Designing a minibinder against the enamine deaminase RidA

The surface that this binder covers on the bacterial enamine deaminase RidA (YjgF/YER057c/UK114 family) is made mostly of loops. It presents a tryptophan, a proline and a methionine, along with polar side chains and exposed backbone. All structures and changes in binding described here come from computation, not measurement.

The target sequence is: MNNKKVEYINPEGLFNSRAYSQVVTLSGNVKTIYIGGQNAINEEGRLVGQGDFELQTKQVLENLKIALVSQNASFNDVIKLNIYIVDGCDPAAGFKVFRETVGELKNPPLITVLKVAWLANPMCLIEIDAVAVVEE

The 90-residue binder starts as: GFSDEQVARMVRLFFRGFGEEAEQQAEAITTAEERREALEAMLAIQRNNGAMRRHLMEYLRRVIAESDDPGEREAARLFLEQLEAIERSR

In silico complex, binder last:
């Protein structure tokens, strides 16, 4: 019997990428952590990295880490990332900052990346929301 | 350059062009120096995002046409000139 409560799956018939998974299944008792969209806004409500996509990306990832740690989780527990990048910014630069900040993940999450015209705060250049799961 | 008052008005107009909820975020920018830095970052964003730039230009044209505040109309006109220069250079 399979005791895994969280499975990352790359089924036959879909493209198999090392950078993201295609399917995640949850079964049994898990704690699900929904993390709201993070902008480059620090604890004091101030924008970090005005006009600086890479610095903003780093602050967003630091905010996600804070949210995960608050729930006794880490980036390895993330099952889904939704990434919104303002047009005119280079997604490859964001991916580079992600690798430098987070490192290699044991199980790459589900990932959606979109280019958008602007975010609700028009000085923000990137927003990321996430879902993480820990087994109970 | 622009006076501190003109910069403050341009920063507020920028946020207001993206909605009343966004305008509240201008309040986090509290010193004249911070407002000048923000204005430079705003213009840098406009260089690389034509859809955002043109949306803001249309908003500023409306402010020029409809606002009953002469200082606001002048700040909008000056800001629009900056964006028009960016549009021509692309």
């Amino acid at each position: 019997m399979n005791n895994k409560k969280v499975e990352y799956i790359n089924p036959e018939g879909l493209f198999n990428s090392r950078a993201y998974s295609q399917v995640v299944t949850l079964s049994g008792n898990v704690k699900t952590i929904y993390i709201g969209g993070q902008n480059a806004i620090n604890e004091e409500g101030r924008l970090v990295g005005q006009g600086d996509f890479e610095l903003q990306t780093k602050q967003v990832l630091e905010n996600l880490k804070i949210a995960l740690v608050s729930q006794n989780a880490s980036f390895n527990d993330v099952i889904k990332l939704n990434i919104y990048i303002v047009d005119g910014c280079d997604p490859a630069a964001g991916f580079k900052v992600f690798r430098e900040t987070v490192g290699e993940l044991k199980n790459p999450p589900l990932i959606t990346v979109l280019k958008v015209a602007w975010l609700a705060n028009p000085m923000c250049l990137i927003e990321i929301d996430a879902v993480a799961v820990v087994e109970e | 350059g622009f006076s501190d008052e003109q910069v403050a008005r341009m920063v507020r107009l920028f946020f207001r062009g993206f909605g009343e909820e966004a305008e509240q975020q201008a309040e986090a920018i509290t010193t004249a120096e911070e407002r000048r830095e923000a204005l430079e970052a705003m213009l840098a964003i406009q260089r690389n995002n034509g859809a955002m730039r043109r949306h803001l230009m249309e908003y500023l044209r409306r402010v020029i046409a409809e606002s009953d505040d002469p200082g606001e109309r002048e700040a909008a006109r000056l800001f629009l000139e900056q964006l028009e220069a960016i549009e021509r250079s692309r």

At the outset, binder Phe14, Phe15, Phe18, Met42, Ile45, Met52 and His55 gather around target Trp118, Pro122 and Met123. Binder Glu34 forms a salt bridge with target Arg46, and binder Asn49 hydrogen-bonds to the backbone of target Asp87 and Ala117. Every mutation is in the binder, and each variant is built from and compared with the best design so far, called the working design.

What does Phe14Tyr/Ala38Gly do? It comes out ahead in the prediction and becomes the working design. In helix 1, Tyr14 keeps the ring's contacts with target Pro122 and Met123 and adds a hydrogen bond to the proline's backbone, a plausible benefit of its hydroxyl. Position 38 in helix 3 only grazes the target before and after, while binder Thr30 gains a hydrogen bond to target Arg46. Neither mutation can be credited alone.

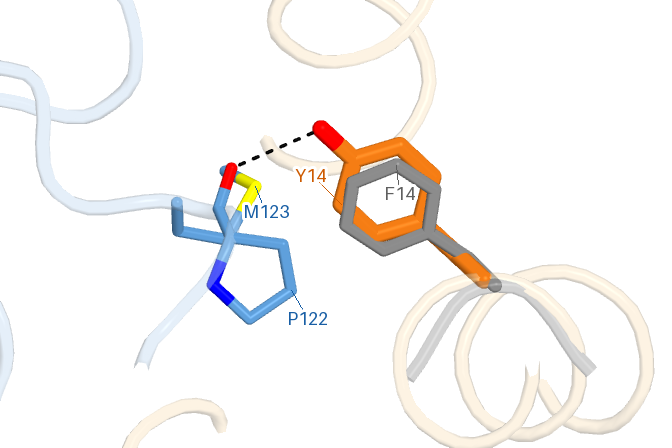
Phe14Tyr beside target Pro122 and Met123, with the old side chain gray, the new one orange and target residues blue. In every panel, a dashed line is a polar contact in that particular model; only those that persist from model to model count as bonds in the text.

How does Phe18Val/Gly38Glu/Ala41Ser fare? It falls far behind in the prediction and is dropped. No reliable bound structure emerges, so any explanation is tentative. Valine may be too small to replace Phe18 against target Trp118 and Pro122, and glutamate may crowd the space near target Gln50.

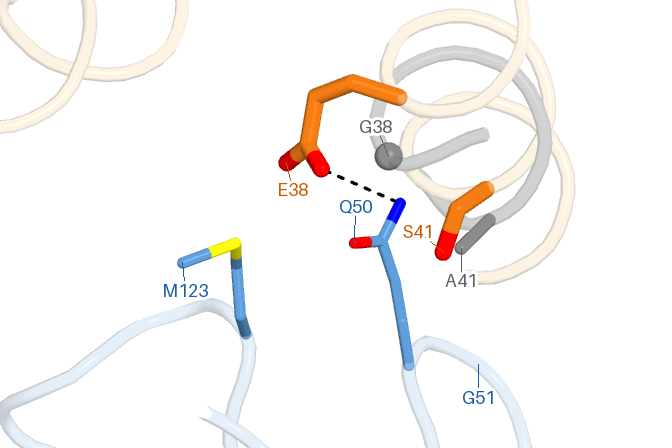
Ala41Ser and Gly38Glu with target Gln50, Gly51 and Met123.

What follows from Met42Leu/Met52Phe? The pair is predicted to be very damaging, and both methionines stay. Binder Met42 rests on target Met123, and binder Met52, in helix 4, on target Trp118 and Pro122. The variant cannot be placed with confidence, but branched or rigid replacements may fit less well than flexible methionine.

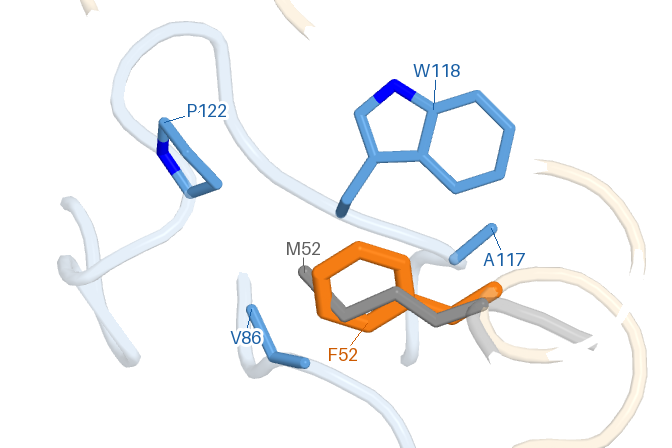
Met52Phe among target Val86, Ala117, Trp118 and Pro122.

Where does Phe15Tyr/Gly17Ala/Thr30Ser land? It is predicted to be tolerated, with about the same binding, and is not carried forward. Tyrosine lies against target Pro122 and Met123 as phenylalanine does, serine preserves threonine's hydrogen bond to target Arg46, and binder position 17 has no lasting contact either way.

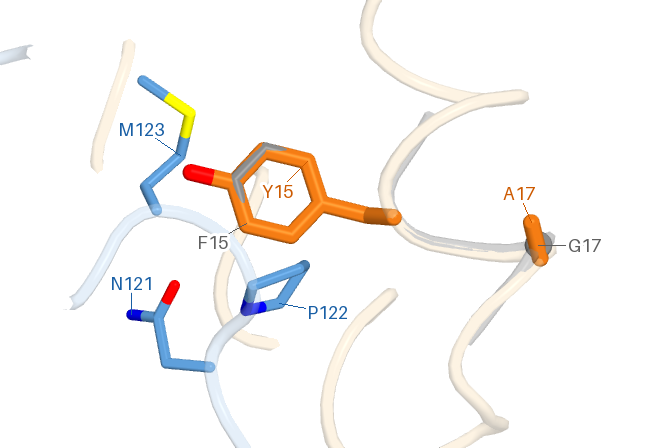
Phe15Tyr and Gly17Ala with target Asn121, Pro122 and Met123.

What is the effect of Phe18Leu/Glu37Ala/Ala41Gly? The modelled interaction gets much weaker, so the variant is set aside. Leu18 still reaches target Trp118 and Pro122, but Gly41 gives up alanine's packing against target Gln50. The binder shifts, and its Thr30 loses the hydrogen bond to target Arg46. Losing the ring and putting glycine in helix 3 could both contribute.

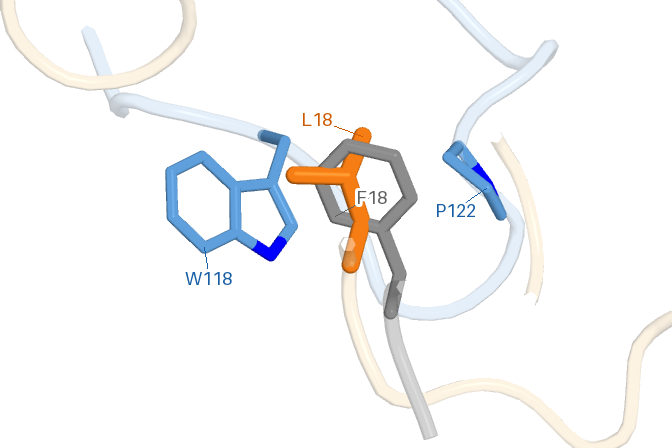
Phe18Leu next to target Trp118 and Pro122.

And Phe18Leu/Glu34Lys/Asn48Gln? This set is expected to reduce affinity greatly and is not kept. Leu18 retains phenylalanine's partners, but Lys34 removes the salt bridge and brings a like charge near target Arg46. Binder Gln48 only brushes target Gly88, where asparagine sits snugly. New contacts with target Ala120 apparently do not compensate.

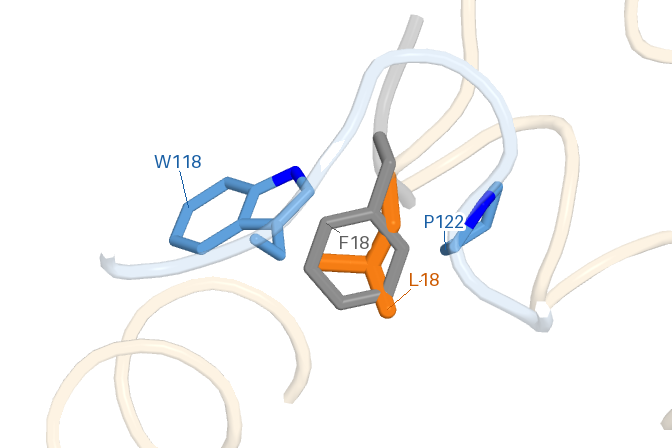
Phe18Leu in this variant, with target Trp118 and Pro122.

How does Phe15Val/Phe18Gln/Glu37Lys compare? It trails the working design by a wide margin in the prediction and yields no dependable complex. Binder Glu37 hardly meets the target, so the likelier cause is the removal of the helix 1 rings that cover target Trp118, Pro122 and Met123.

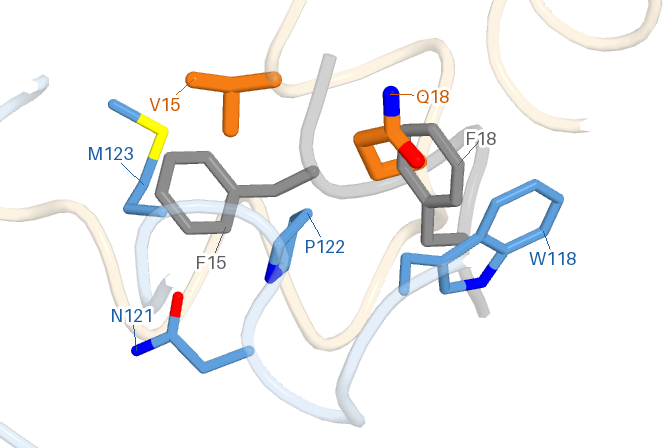
Phe15Val and Phe18Gln with target Trp118, Asn121, Pro122 and Met123.

What happens with Ile29Trp/Ala41Asn? A large loss of affinity is predicted, and the pair is discarded. Loop residue Trp29 presses on target Gln50 and Met123, which isoleucine scarcely reaches, and binder Asn41 adds a hydrogen bond to that glutamine. However, binder Thr30 and Glu34 lose their hydrogen bonds to target Arg46 and Gln50, respectively. The added bulk may disturb more than it supplies.

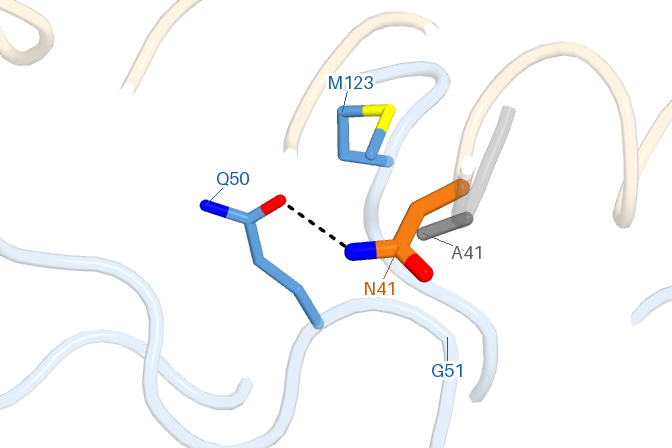
Ala41Asn near target Gln50, Gly51 and Met123.

What does Tyr14Trp/Ala41Thr/Asn49Val bring? It is predicted to be severely damaging and goes no further. With no trustworthy bound structure, only the old contacts offer clues. Valine's side chain cannot reproduce the hydrogen bonds from binder loop residue Asn49 to the backbone of target Asp87 and Ala117, and tryptophan lacks the hydroxyl of Tyr14.

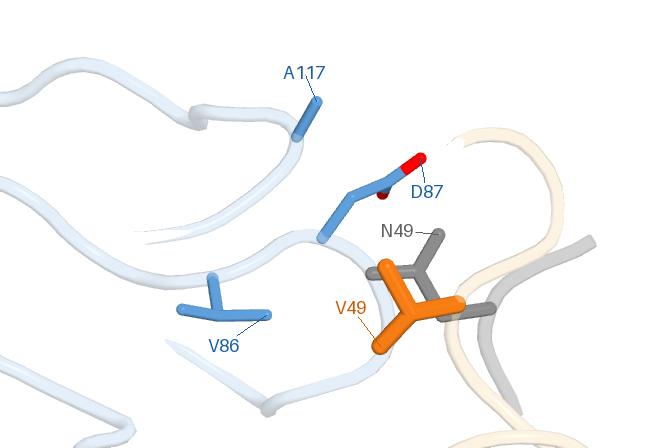
Asn49Val with target Val86, Asp87 and Ala117.

How does Phe15Tyr/Glu20Ala turn out? It is expected to enhance affinity, and both mutations join the working design. Tyr15 stays against target Pro122 and Met123, while Ala20 in helix 2 settles on that proline, where glutamate has no stable contact. Binder Glu23 takes over from Gln25 against target Asn121. Since Phe15Tyr appears earlier in a neutral variant, the small nonpolar alanine is the likelier contributor, though it is not tested alone.

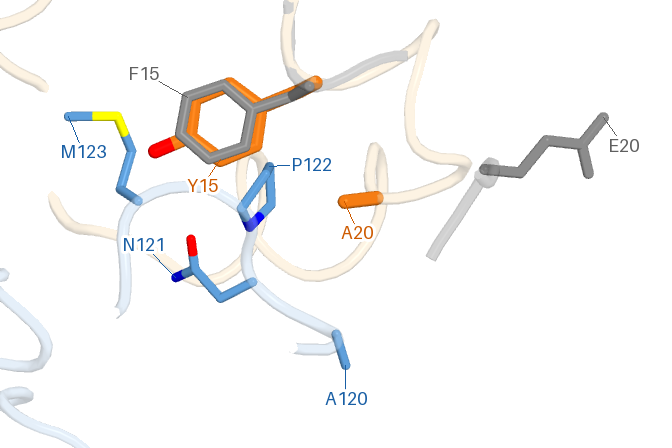
Phe15Tyr and Glu20Ala with target Ala120, Asn121, Pro122 and Met123.

What about Tyr14Trp/Ala28Tyr? The modelled interaction weakens sharply, and neither is retained. Trp14 still covers target Pro122 and Met123 but lacks tyrosine's hydrogen bond to the backbone. In the binder's loop, Tyr28 merely skims target Arg46, against which alanine fits closely. Binder Ala20 and Glu23 also lose their contacts, suggesting that the larger residues unseat helix 2.

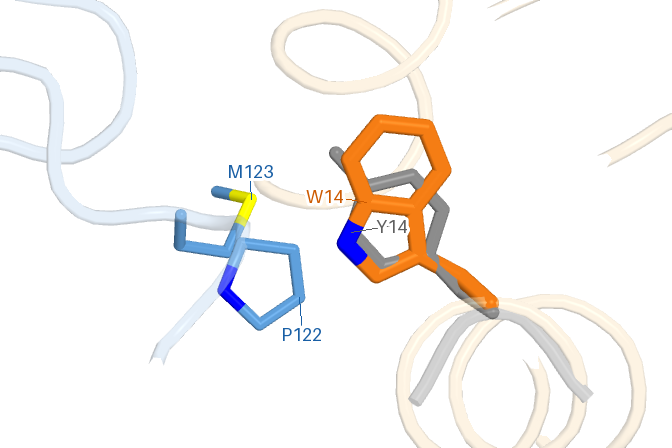
Tyr14Trp beside target Pro122 and Met123.

Which way does Gly38Tyr/Met52Leu/His55Trp go? It comes out far behind in the prediction, leaving the working design unchanged. Its placement on the target is uncertain. Tyrosine may not fit where glycine sits, and the helix 4 mutations may spoil the fit of binder Met52 and His55 against target Trp118.

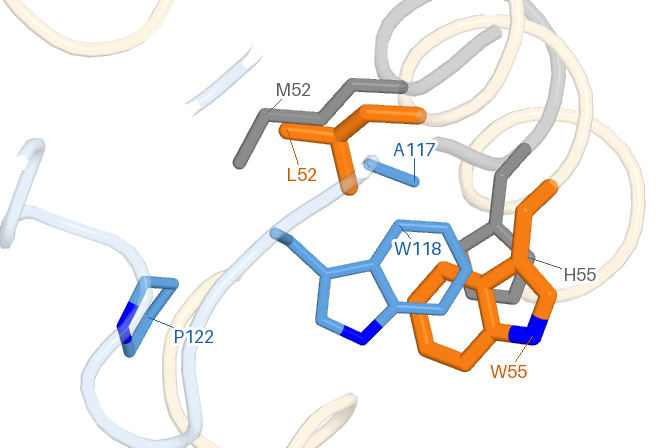
Met52Leu and His55Trp with target Ala117, Trp118 and Pro122.

What results from Glu27Ile/Glu34Gly? Predicted affinity drops steeply, so the pair is rejected. Loop residue 27 trades a hydrogen bond to target Asn121 for packing against target Leu47 and Met123, and binder Ala20 and Glu23 lose their contacts. Gly34 forfeits the salt bridge to target Arg46 and may also loosen helix 3.

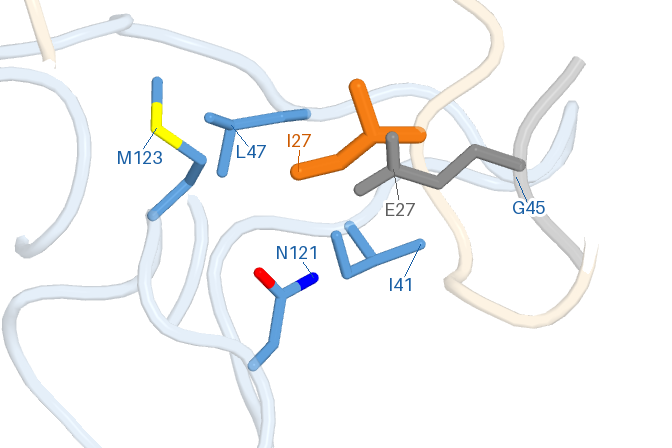
Glu27Ile among target Ile41, Gly45, Leu47, Asn121 and Met123.

How does the binder respond to Tyr15His/Gly38Thr? The modelled interaction gets weaker, and the working design stands. His15 keeps tyrosine's partners, target Pro122 and Met123, and Thr38 gains a hydrogen bond to target Gln50 and contact with target Met123. Helix 2 now engages through binder Ala22 and Gln25 instead of Ala20 and Glu23. That rearrangement, or the smaller and more polar ring, may outweigh the gains.

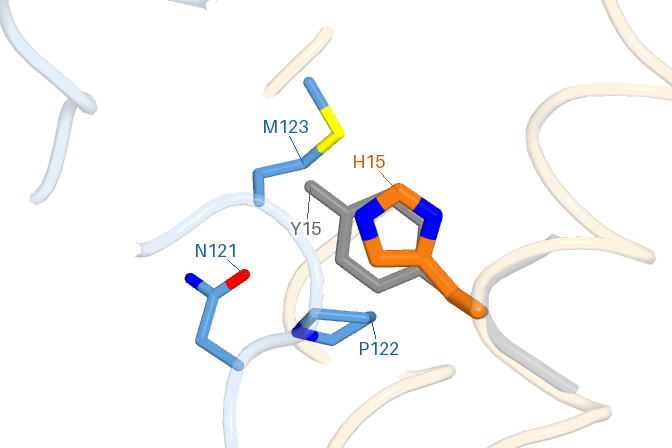
Tyr15His with target Asn121, Pro122 and Met123.

What does Glu27Leu/Ala51Thr/Arg90Gln change? It is predicted to be advantageous and becomes the working design. Leu27 gives up glutamate's hydrogen bond and only grazes target Ile41, Gly45 and Asn121. Position 51 in helix 4 remains at the fringe of target Trp118, and terminal position 90 has no persistent contact. The contacts do not explain this gain.

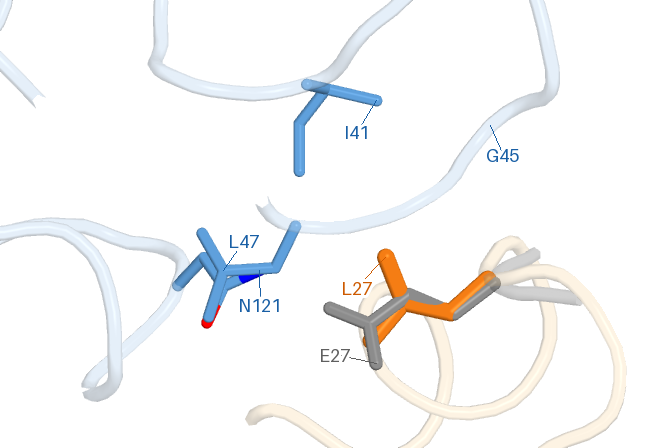
Glu27Leu among target Ile41, Gly45, Leu47 and Asn121.

Where does Thr30Ser/Met42Gln stand? It is expected to reduce affinity and is not adopted. Position 30 now has no regular target contact with either side chain. Gln42 stays against target Met123 and hydrogen-bonds to the backbone of target Pro122, but binder Tyr14 loses its own bond there, and binder Ile45 leaves target Met123. A polar amide may be a poor match for this nonpolar cluster.

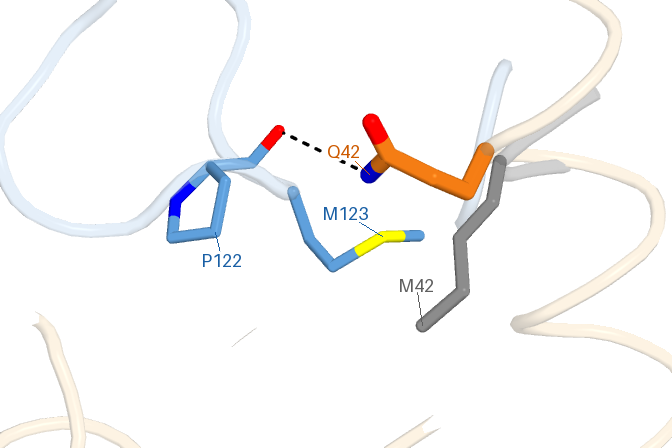
Met42Gln beside target Pro122 and Met123.

What comes of Glu5Asp/Ala26Pro/Met42Gln? The prediction puts it far behind, and it is dropped. Positions 5 and 26 hold no steady contact before or after. Gln42 again bonds to the backbone of target Pro122 while binder Ile45 loses target Met123. The backbone hydrogen bond between binder Ala28 and target Gly45 also disappears, perhaps because proline distorts the end of helix 2.

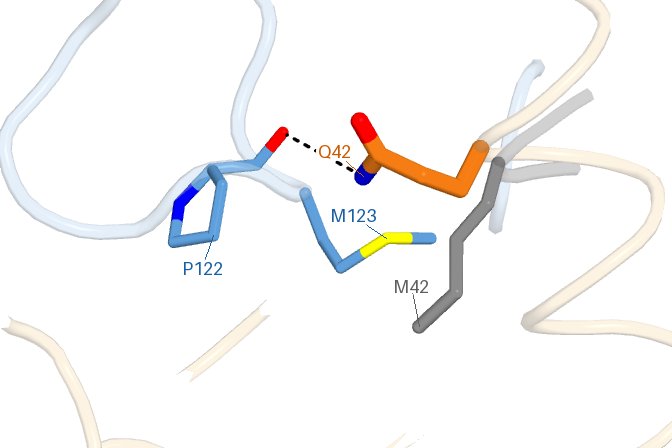
Met42Gln in this variant, with target Pro122 and Met123.

How does Ala26Pro/Met42Gln do by itself? It too is predicted to be highly damaging and is discarded, so the loss does not require Glu5Asp. Gln42 touches target Met123 without a hydrogen bond to the target, and binder Ala28 and Ile45 lose the same contacts as before.

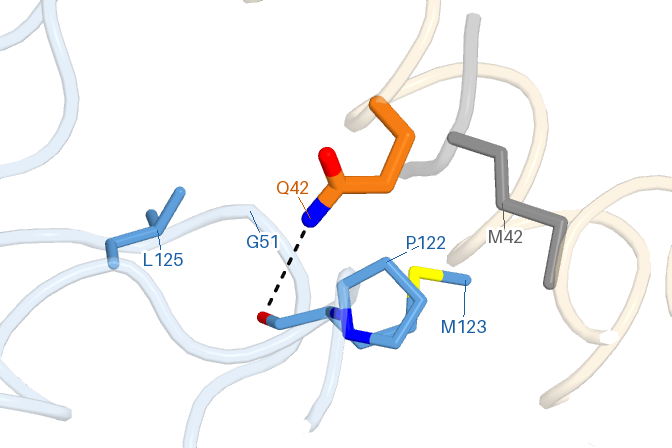
Met42Gln with target Gly51, Pro122, Met123 and Leu125.

What is the outcome of Ser3Thr/Met42Gln? The modelled interaction becomes much weaker, and the variant is not kept. Position 3 makes no lasting contact, and Gln42 still meets target Met123, but binder Ala41 and Ile45 come away from target Gln50 and Met123, respectively. Every Met42Gln variant loses that Ile45 contact, suggesting that methionine supports its neighbor, though the contacts do not clearly account for the differing penalties.

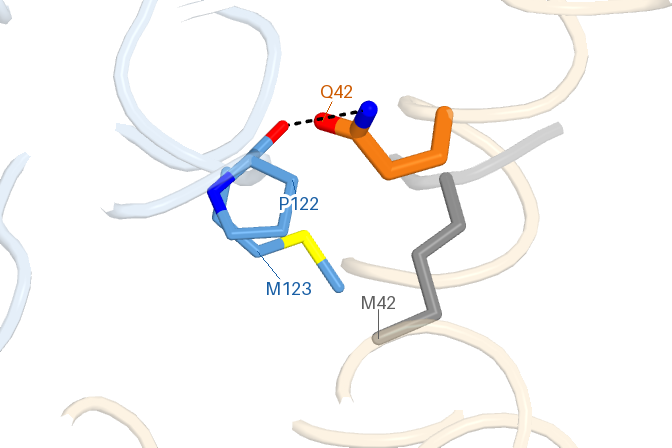
Met42Gln shown against target Pro122 and Met123.

The best design overall carries Phe14Tyr/Phe15Tyr/Glu20Ala/Glu27Leu/Ala38Gly/Ala51Thr/Arg90Gln. It comes out far ahead of the start in the prediction, with a confidently modelled interface.

Its sequence is: GFSDEQVARMVRLYYRGFGAEAEQQALAITTAEERREGLEAMLAIQRNNGTMRRHLMEYLRRVIAESDDPGEREAARLFLEQLEAIERSQ

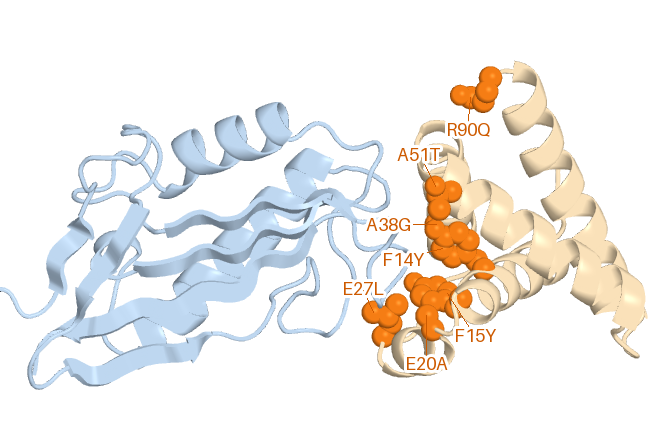
The whole final complex, with the target pale blue, the binder pale orange and side chains that differ from the start as orange spheres.

Against this target, the predictions favor a close, largely nonpolar cover over its Trp118, Pro122 and Met123. On the binder, that means tyrosine at 14, which also bonds to target backbone, tyrosine or phenylalanine at 15, phenylalanine at 18, and flexible methionines at 42 and 52, supported by Ile45 and His55. Around this core they favor specific polar links: binder Glu34 to target Arg46, binder Asn49 to the backbone of target Asp87 and Ala117, and the backbone of binder Ala28 and Ile29 to target Gly45 and Arg46. Small residues appear to suit binder positions 20, 28, 38 and 41.

The predictions disfavor variants that remove the ring at binder position 18, put tryptophan at 14 or glutamine at 42, give up the acid at 34, or add bulk at 28, 29, 38 or 41. Because the mutations come in groups, each of these preferences is an inference. An extra hydrogen bond does not ensure better predicted binding, and it seems most useful when the surrounding packing survives.